Interviewer: There are two sequences to keep in view. The target is an RNA-binding protein from Leptotrichiaceae, possibly just one domain of it: MSKYLKTVSFWIDELIQDKDKYEIKEETQGKNLNIYVDVQKSCMGKIIGRNGNIITAIRNQINTISKKDKMNVKIIVKDI
The starting binder is a nanobody, numbered here simply along its chain: EVQLVESGGGLVQAGGSLRLSCVASGIEFHRTYPAWYRQPPGNERDWVATIYDSDTDYADSVKGRFTVSRDNAKNTLYLQMNSLEPEDTATYYCWDAFEDIWGQGTLVTVSS
Where on the target does the nanobody sit?

Designer: On a mixed surface. Target helices supply K41, M44, G45, I48, I55, T56 and R59, a loop supplies G49, R50, N51 and G52, and a strand supplies I75 to D79. So there is a greasy patch around M44 and I48, positive charge at K41, R50 and R59, and an acid at D79. The structures and outcomes discussed here are all computed; they are plausible, but no experiment confirms them.

Interviewer: The first variant is Y33F/T50G/D100S, with one replacement in each CDR. How does it compare with the starting design?

Designer: It is predicted to bind far worse, so the starting design remains the parent sequence. There, the binder's Y33 lies against the target's M44 and I48, D100 forms a salt bridge with R59, and T50 just grazes R50. The model finds no dependable placement for the variant, so its new contacts can't be read. Losing the negative charge opposite R59 may contribute, but three replacements arrive together and none can be singled out.

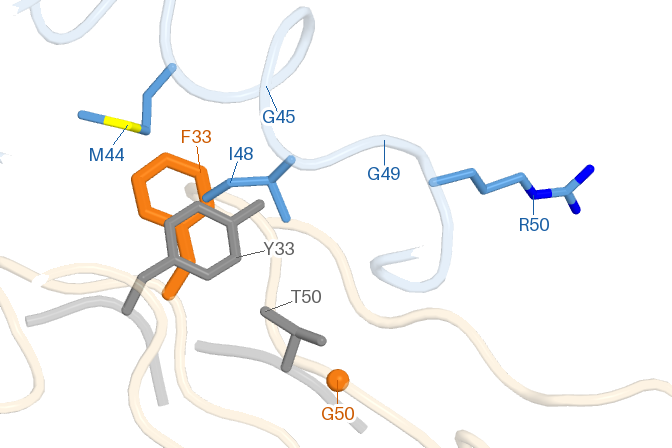
Close-up of Y33F and T50G, with the old side chains in gray, the new ones in orange, and the target's M44, G45, I48, G49 and R50 in blue. Here and below, any dashes link polar atoms that lie close in one sampled model; only those that persist from model to model count as bonds in the text.

Interviewer: Next is S54D, a single replacement in CDR2.

Designer: This one comes out ahead in the prediction, and D54 is carried forward in the parent sequence. Neither the old serine nor the new aspartate holds a steady contact with the target. The replacement adds a negative charge to a loop that faces a fairly positive surface, which might help at a distance, but the contacts themselves don't explain the gain.

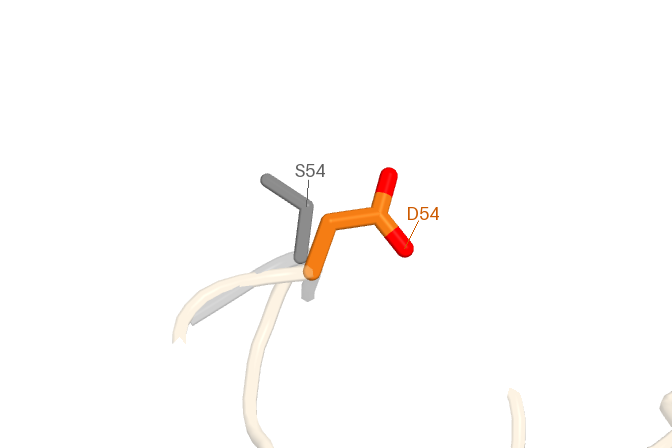
Close-up of S54D, where no target residue is near enough to be drawn.

Interviewer: With D54 in place, what does Y33W do in CDR1?

Designer: Very little: the predicted effect is neutral, and the parent sequence keeps Y33. The tyrosine covers the target's M44 and I48, and the tryptophan covers both and reaches G45 as well. One large aromatic side chain probably does much the same job as the other on this greasy patch.

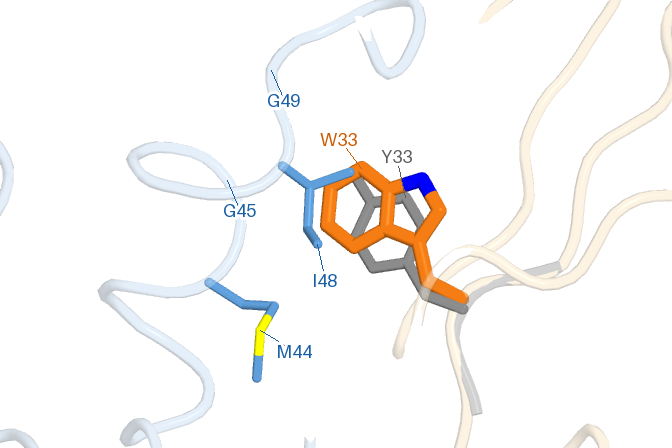
Close-up of Y33W beside the target's M44, G45, I48 and G49.

Interviewer: And Y33Q, at the same position?

Designer: That is expected to hurt badly, and Y33 stays. Q33 still touches the target's I48 and hydrogen-bonds to the backbone of G49, but it no longer covers M44. Elsewhere, the binder's Y52 drops its contact with M44 and its hydrogen bond to D79, turning to R50 instead, while W47 loses its packing on R50. A likely reason is that a polar, non-aromatic side chain is a poor match for a greasy patch.

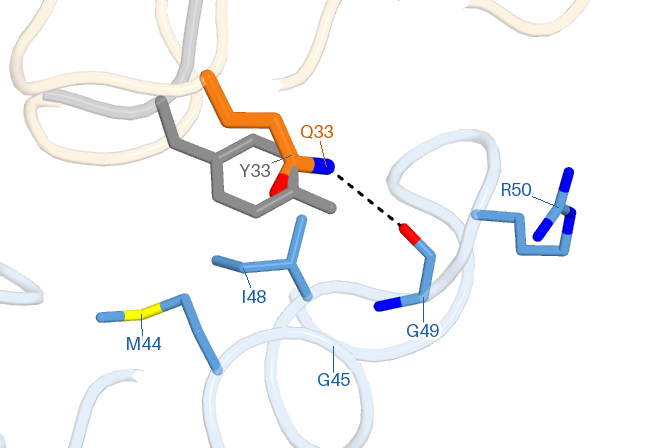
Close-up of Y33Q beside the target's M44, G45, I48, G49 and R50.

Interviewer: A97S is a small replacement in CDR3. Does it matter?

Designer: The predicted effect is strongly negative, so A97 remains. The surprise is that position 97 looks unchanged: alanine and serine both rest on the target's I48, and both make a backbone hydrogen bond to R59. The differences lie elsewhere. Y52 loses M44 and D79, and Y58 loses its backbone hydrogen bond to R50, while R31 gains a salt bridge with D79 and F98 gains contact with I48. Placing a polar group against I48 may be part of the cost.

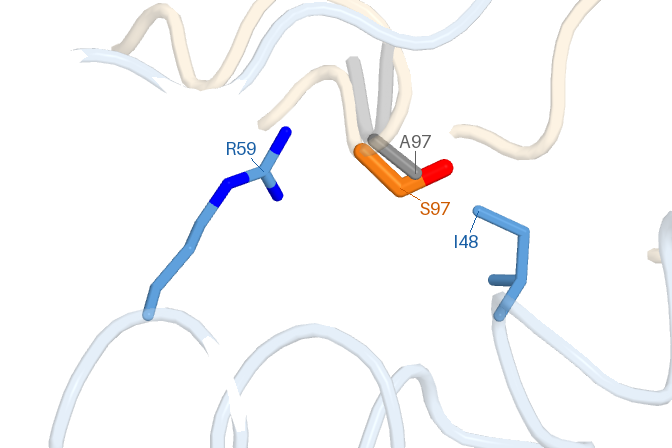
Close-up of A97S beside the target's I48 and R59.

Interviewer: What about T50V/F98I/E99Q, which spans CDR2 and CDR3?

Designer: It falls far behind in the prediction and is not adopted. In the parent sequence, F98 is a busy residue: its side chain covers the target's M44, V77, K78 and D79, and its backbone hydrogen-bonds to R59 and to the backbone of V77. T50 and E99 make only marginal contact, with R50 and with R59 and I76 respectively. No reliable pose emerges for the variant. Losing the aromatic ring at 98 is a reasonable suspect, though this combination can't prove it.

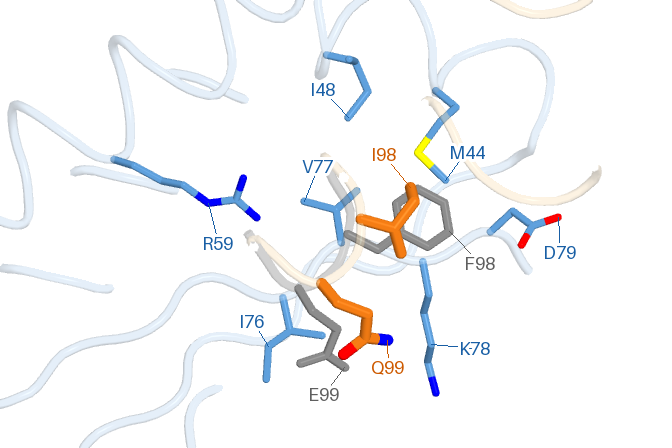
Close-up of F98I and E99Q beside the target's M44, I48, R59, I76, V77, K78 and D79.

Interviewer: F98I also appears in Y52G/D53T/F98I. How does that variant do?

Designer: It is predicted to bind much worse, and the parent sequence stands. The two CDR2 residues both have work to do: Y52 packs against the target's M44 and hydrogen-bonds to D79, and D53 forms a salt bridge with K41. Glycine has no side chain to offer, and threonine carries no charge for K41. The model again gives no trustworthy pose, and the three effects can't be separated.

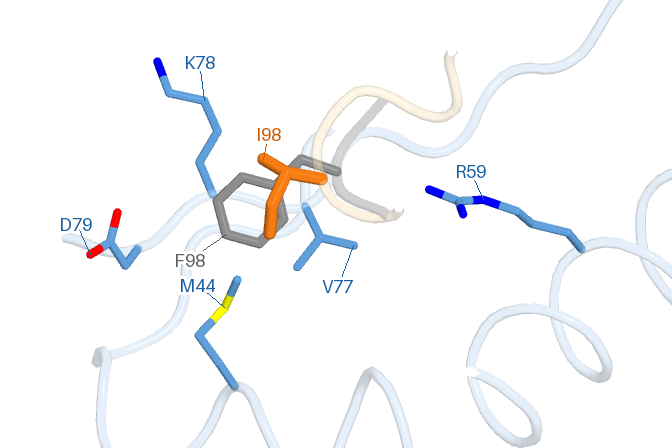
Close-up of F98I beside the target's M44, R59, V77, K78 and D79.

Interviewer: R31K swaps one basic residue for another in CDR1. Any change?

Designer: None worth counting; it comes out level with the parent sequence, which keeps R31. The arginine has no steady partner on the target, and the lysine makes only a glancing contact with D79. The positive charge is preserved, which fits the flat result.

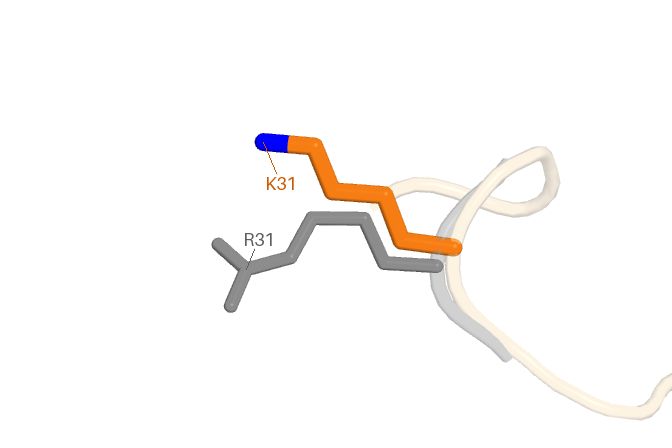
Close-up of R31K, where no target residue is near enough to be drawn.

Interviewer: Then D57P, back in CDR2.

Designer: A large predicted loss, so D57 is retained. The aspartate packs on the target's R50 and forms a salt bridge with it. Proline still touches R50 but has no charge to pair with it, which probably accounts for some of the damage. Y52 also gives up M44 and D79 and leans on G45. New interactions, a salt bridge from R31 to D79 and a hydrogen bond from T50 to the backbone of R50, don't rescue the prediction.

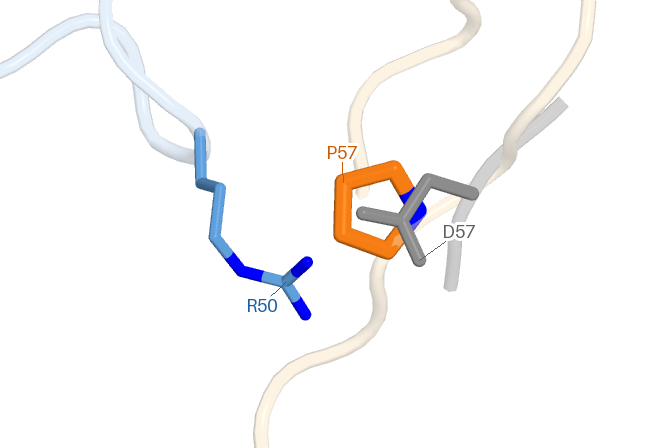
Close-up of D57P beside the target's R50.

Interviewer: F98L tests position 98 alone. What happens?

Designer: It is expected to hurt a great deal, and F98 stays. Leucine keeps both backbone hydrogen bonds, to the target's R59 and V77, and still covers M44 and V77. It gains I48 but loses K78 and D79. Y52 again loses M44 and D79, and Y58 loses its backbone hydrogen bond to R50. Greasiness alone therefore seems insufficient here; the larger aromatic side chain probably matters.

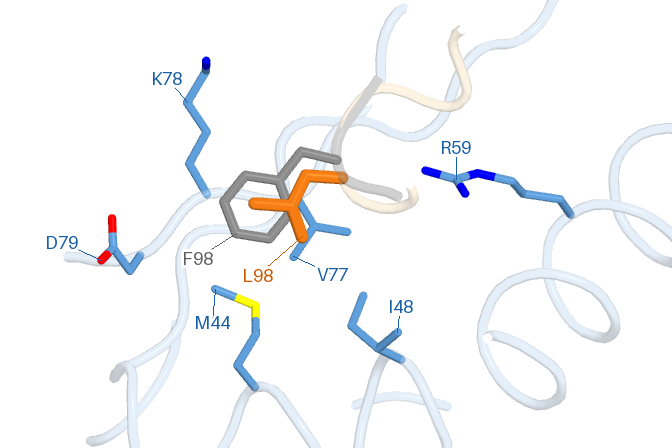
Close-up of F98L beside the target's M44, I48, R59, V77, K78 and D79.

Interviewer: Y52F/D57R/Y58W puts three replacements into CDR2. What is its outcome?

Designer: Far worse than the parent sequence, by prediction, so nothing carries over. Before the change, Y52 hydrogen-bonds to the target's D79, D57 pairs with R50, and the backbone of Y58 hydrogen-bonds to R50. The variant has no dependable pose. D57R sets positive charge against positive R50, a plausible source of trouble, but the other two replacements could share the blame.

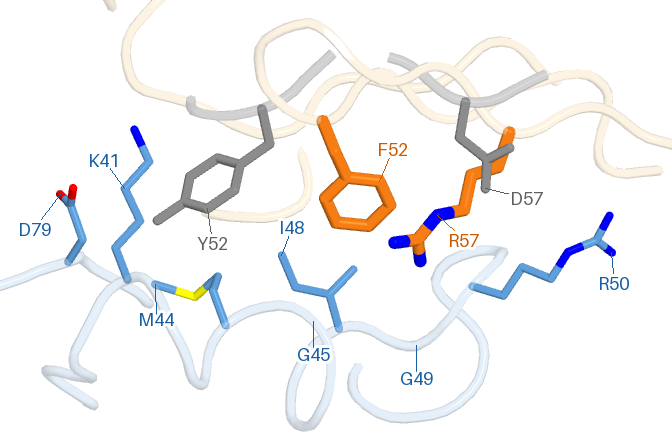
Close-up of Y52F and D57R beside the target's K41, M44, G45, I48, G49, R50 and D79.

Interviewer: And D55S, in the same loop?

Designer: No real difference is predicted, and D55 is kept. Neither side chain holds a steady contact with the target, so this acid looks dispensable, unlike the one at 57.

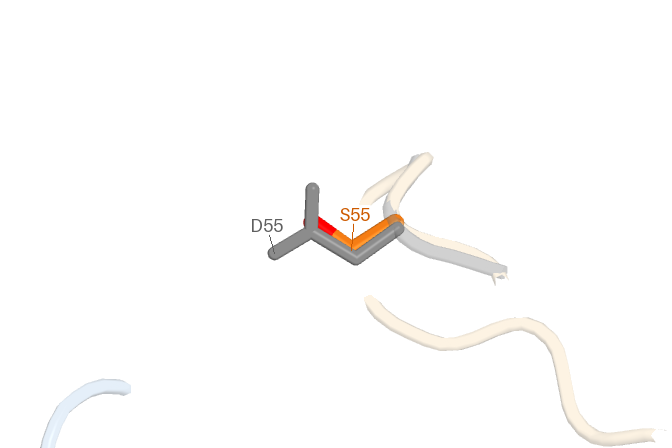
Close-up of D55S, where no target residue is near enough to be drawn.

Interviewer: Now CDR3 again, with D100K on its own.

Designer: The predicted effect is heavily negative, and D100 remains. The aspartate packs on the target's R59 and forms a salt bridge with it. Lysine reverses the charge, so two positive groups would probably repel each other. The model offers no reliable pose from which to read replacement contacts.

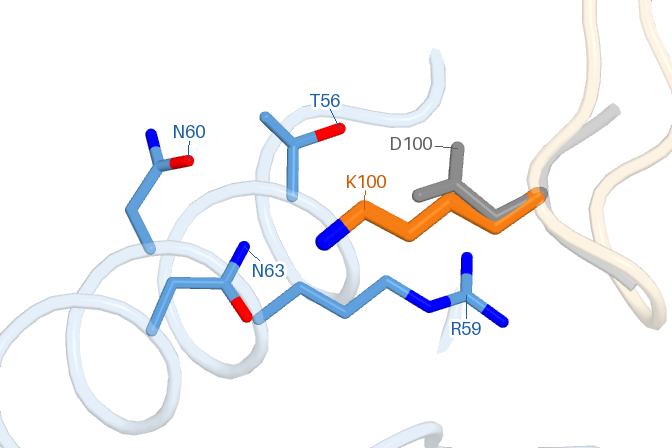
Close-up of D100K, laid onto the earlier design's pose, beside the target's T56, R59, N60 and N63.

Interviewer: Does D100G, which removes the side chain instead, fare differently?

Designer: No, it too lands far behind in the prediction, and the parent sequence is unchanged. Glycine brings no repelling charge, but it also has nothing to pair with the target's R59. Losing the acid may therefore be costly in itself. Here too, the pose is uncertain.

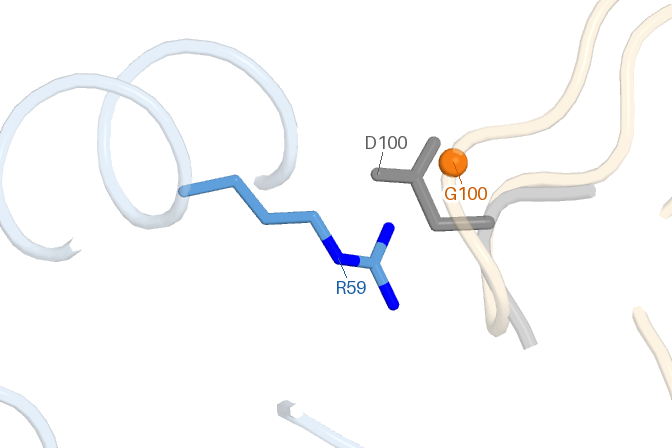
Close-up of D100G beside the target's R59.

Interviewer: What about D100R?

Designer: It is predicted to bind much worse, so D100 stays put. As with lysine, a positive side chain replaces the partner of the target's positive R59, and repulsion is the likely problem. No contact can be read with confidence.

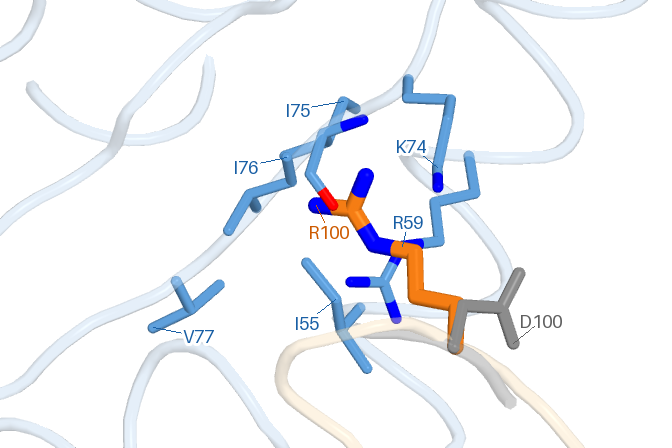
Close-up of D100R, laid onto the earlier design's pose, beside the target's I55, R59, K74, I75, I76 and V77.

Interviewer: Y33N/D57Y/D100M changes all three CDRs at once. Where does it end up?

Designer: Well behind the parent sequence in the prediction, and it is set aside. It removes the aromatic group over the target's M44 and I48, the acid facing R50 and the acid facing R59. Each loss could plausibly hurt, but the variant has no firm pose and doesn't show how the damage is divided.

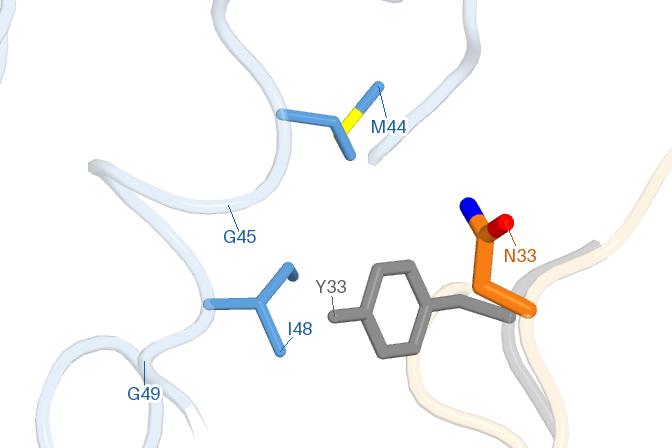
Close-up of Y33N, laid onto the earlier design's pose, beside the target's M44, G45, I48 and G49.

Interviewer: F29L/R31K/Y33W stays entirely within CDR1. What does the prediction say?

Designer: It is predicted to bind better, and all three replacements join the parent sequence. W33 covers the target's M44, G45 and I48, K31 just brushes D79, and F98 gains contact with I48. Position 29 has no steady contact before or after. R31K and Y33W are each neutral alone, so the gain may come from F29L, which isn't tested separately, or from the combination. The contacts don't settle which.

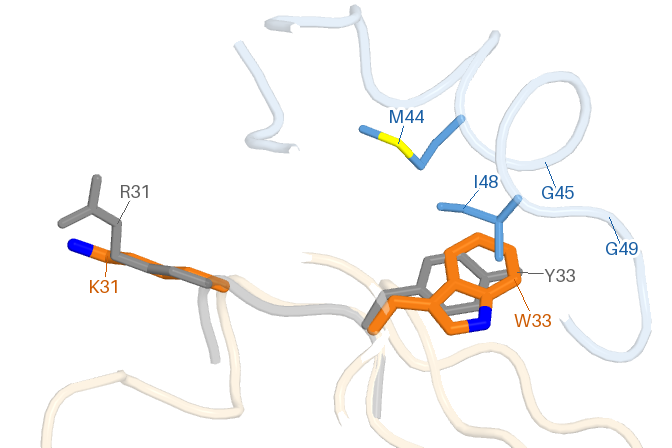
Close-up of Y33W and R31K beside the target's M44, G45, I48 and G49.

Interviewer: On that new parent sequence, how does K31H/Y52T/F98W perform?

Designer: Its predicted effect is strongly negative, so K31, Y52 and F98 all stay. Y52 gives up an aromatic side chain that packs on the target's M44 and hydrogen-bonds to D79. F98W keeps an aromatic group at 98, but a bulkier one, which may not fit as well. The pose is unreliable, and no single replacement can be held responsible.

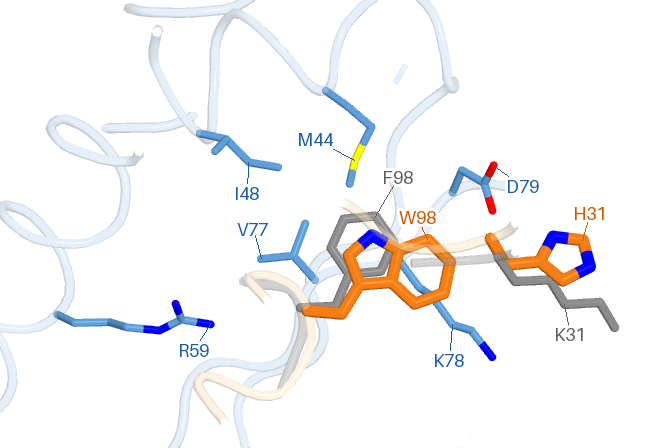
Close-up of F98W and K31H beside the target's M44, I48, R59, V77, K78 and D79.

Interviewer: And P34V, also in CDR1?

Designer: It comes out ahead in the prediction, and V34 enters the parent sequence. Neither proline nor valine has a steady contact with the target. The one listed change is a loss: D100 still packs on R59, but their salt bridge is gone from the model. The contacts therefore leave the improvement unexplained.

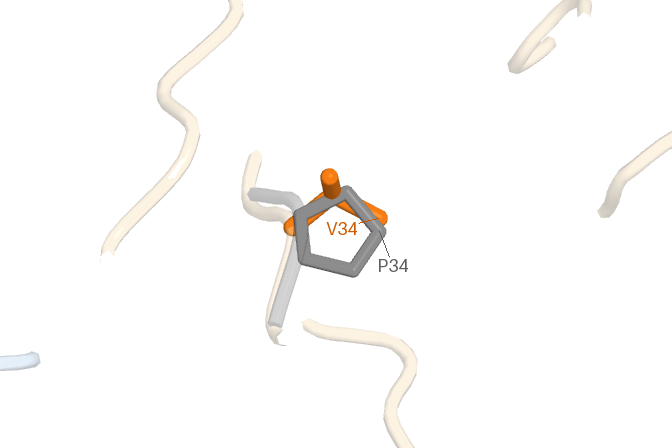
Close-up of P34V, where no target residue is near enough to be drawn.

Interviewer: Which sequence is the overall best, then?

Designer: The one carrying F29L, R31K, Y33W, P34V and S54D, which is predicted to bind far better than the starting design: EVQLVESGGGLVQAGGSLRLSCVASGIELHKTWVAWYRQPPGNERDWVATIYDDDTDYADSVKGRFTVSRDNAKNTLYLQMNSLEPEDTATYYCWDAFEDIWGQGTLVTVSS

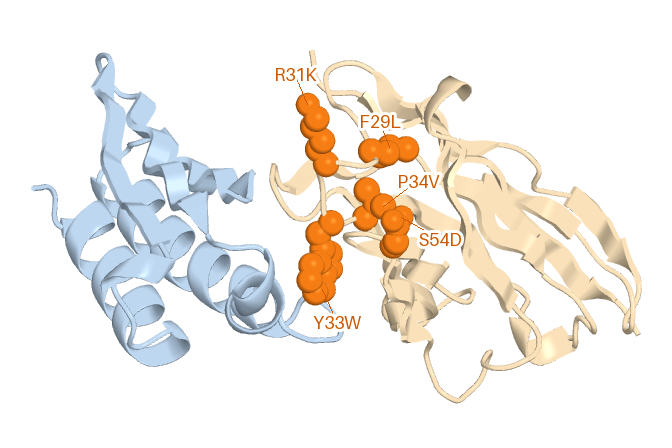
The whole final complex, with the target in pale blue, the binder in pale orange, and the side chains that differ from the start as orange spheres.

Interviewer: What does this target want from a binder?

Designer: The predictions favor a large aromatic side chain at 33, over the target's M44 and I48. Tyrosine and tryptophan perform alike there, while glutamine fails; phenylalanine and asparagine appear only in mixed variants. At 98 they favor phenylalanine: leucine fails alone, and isoleucine and tryptophan fail only in company. Position 97 prefers small, nonpolar alanine to serine.

Charge matters too. An acid at 57 suits R50, and proline there is costly. At 100, aspartate beats lysine, arginine and glycine, so positive charge is best avoided. Yet the final model keeps D100 without its salt bridge to R59, so that pairing may not be the whole story. D53 faces K41 and seems worth keeping, though it is changed only alongside other residues.

Y52 deserves care. It is never replaced alone, but its contacts with M44 and D79 vanish in every harmful single replacement that has a readable pose.

Finally, residues without steady contacts are not all equal. Positions 31 and 55 tolerate the single replacements tried, while S54D and P34V are each expected to help for reasons the contacts don't reveal. The predictions favor holding the aromatic and acidic contact residues steady and exploring the positions around them.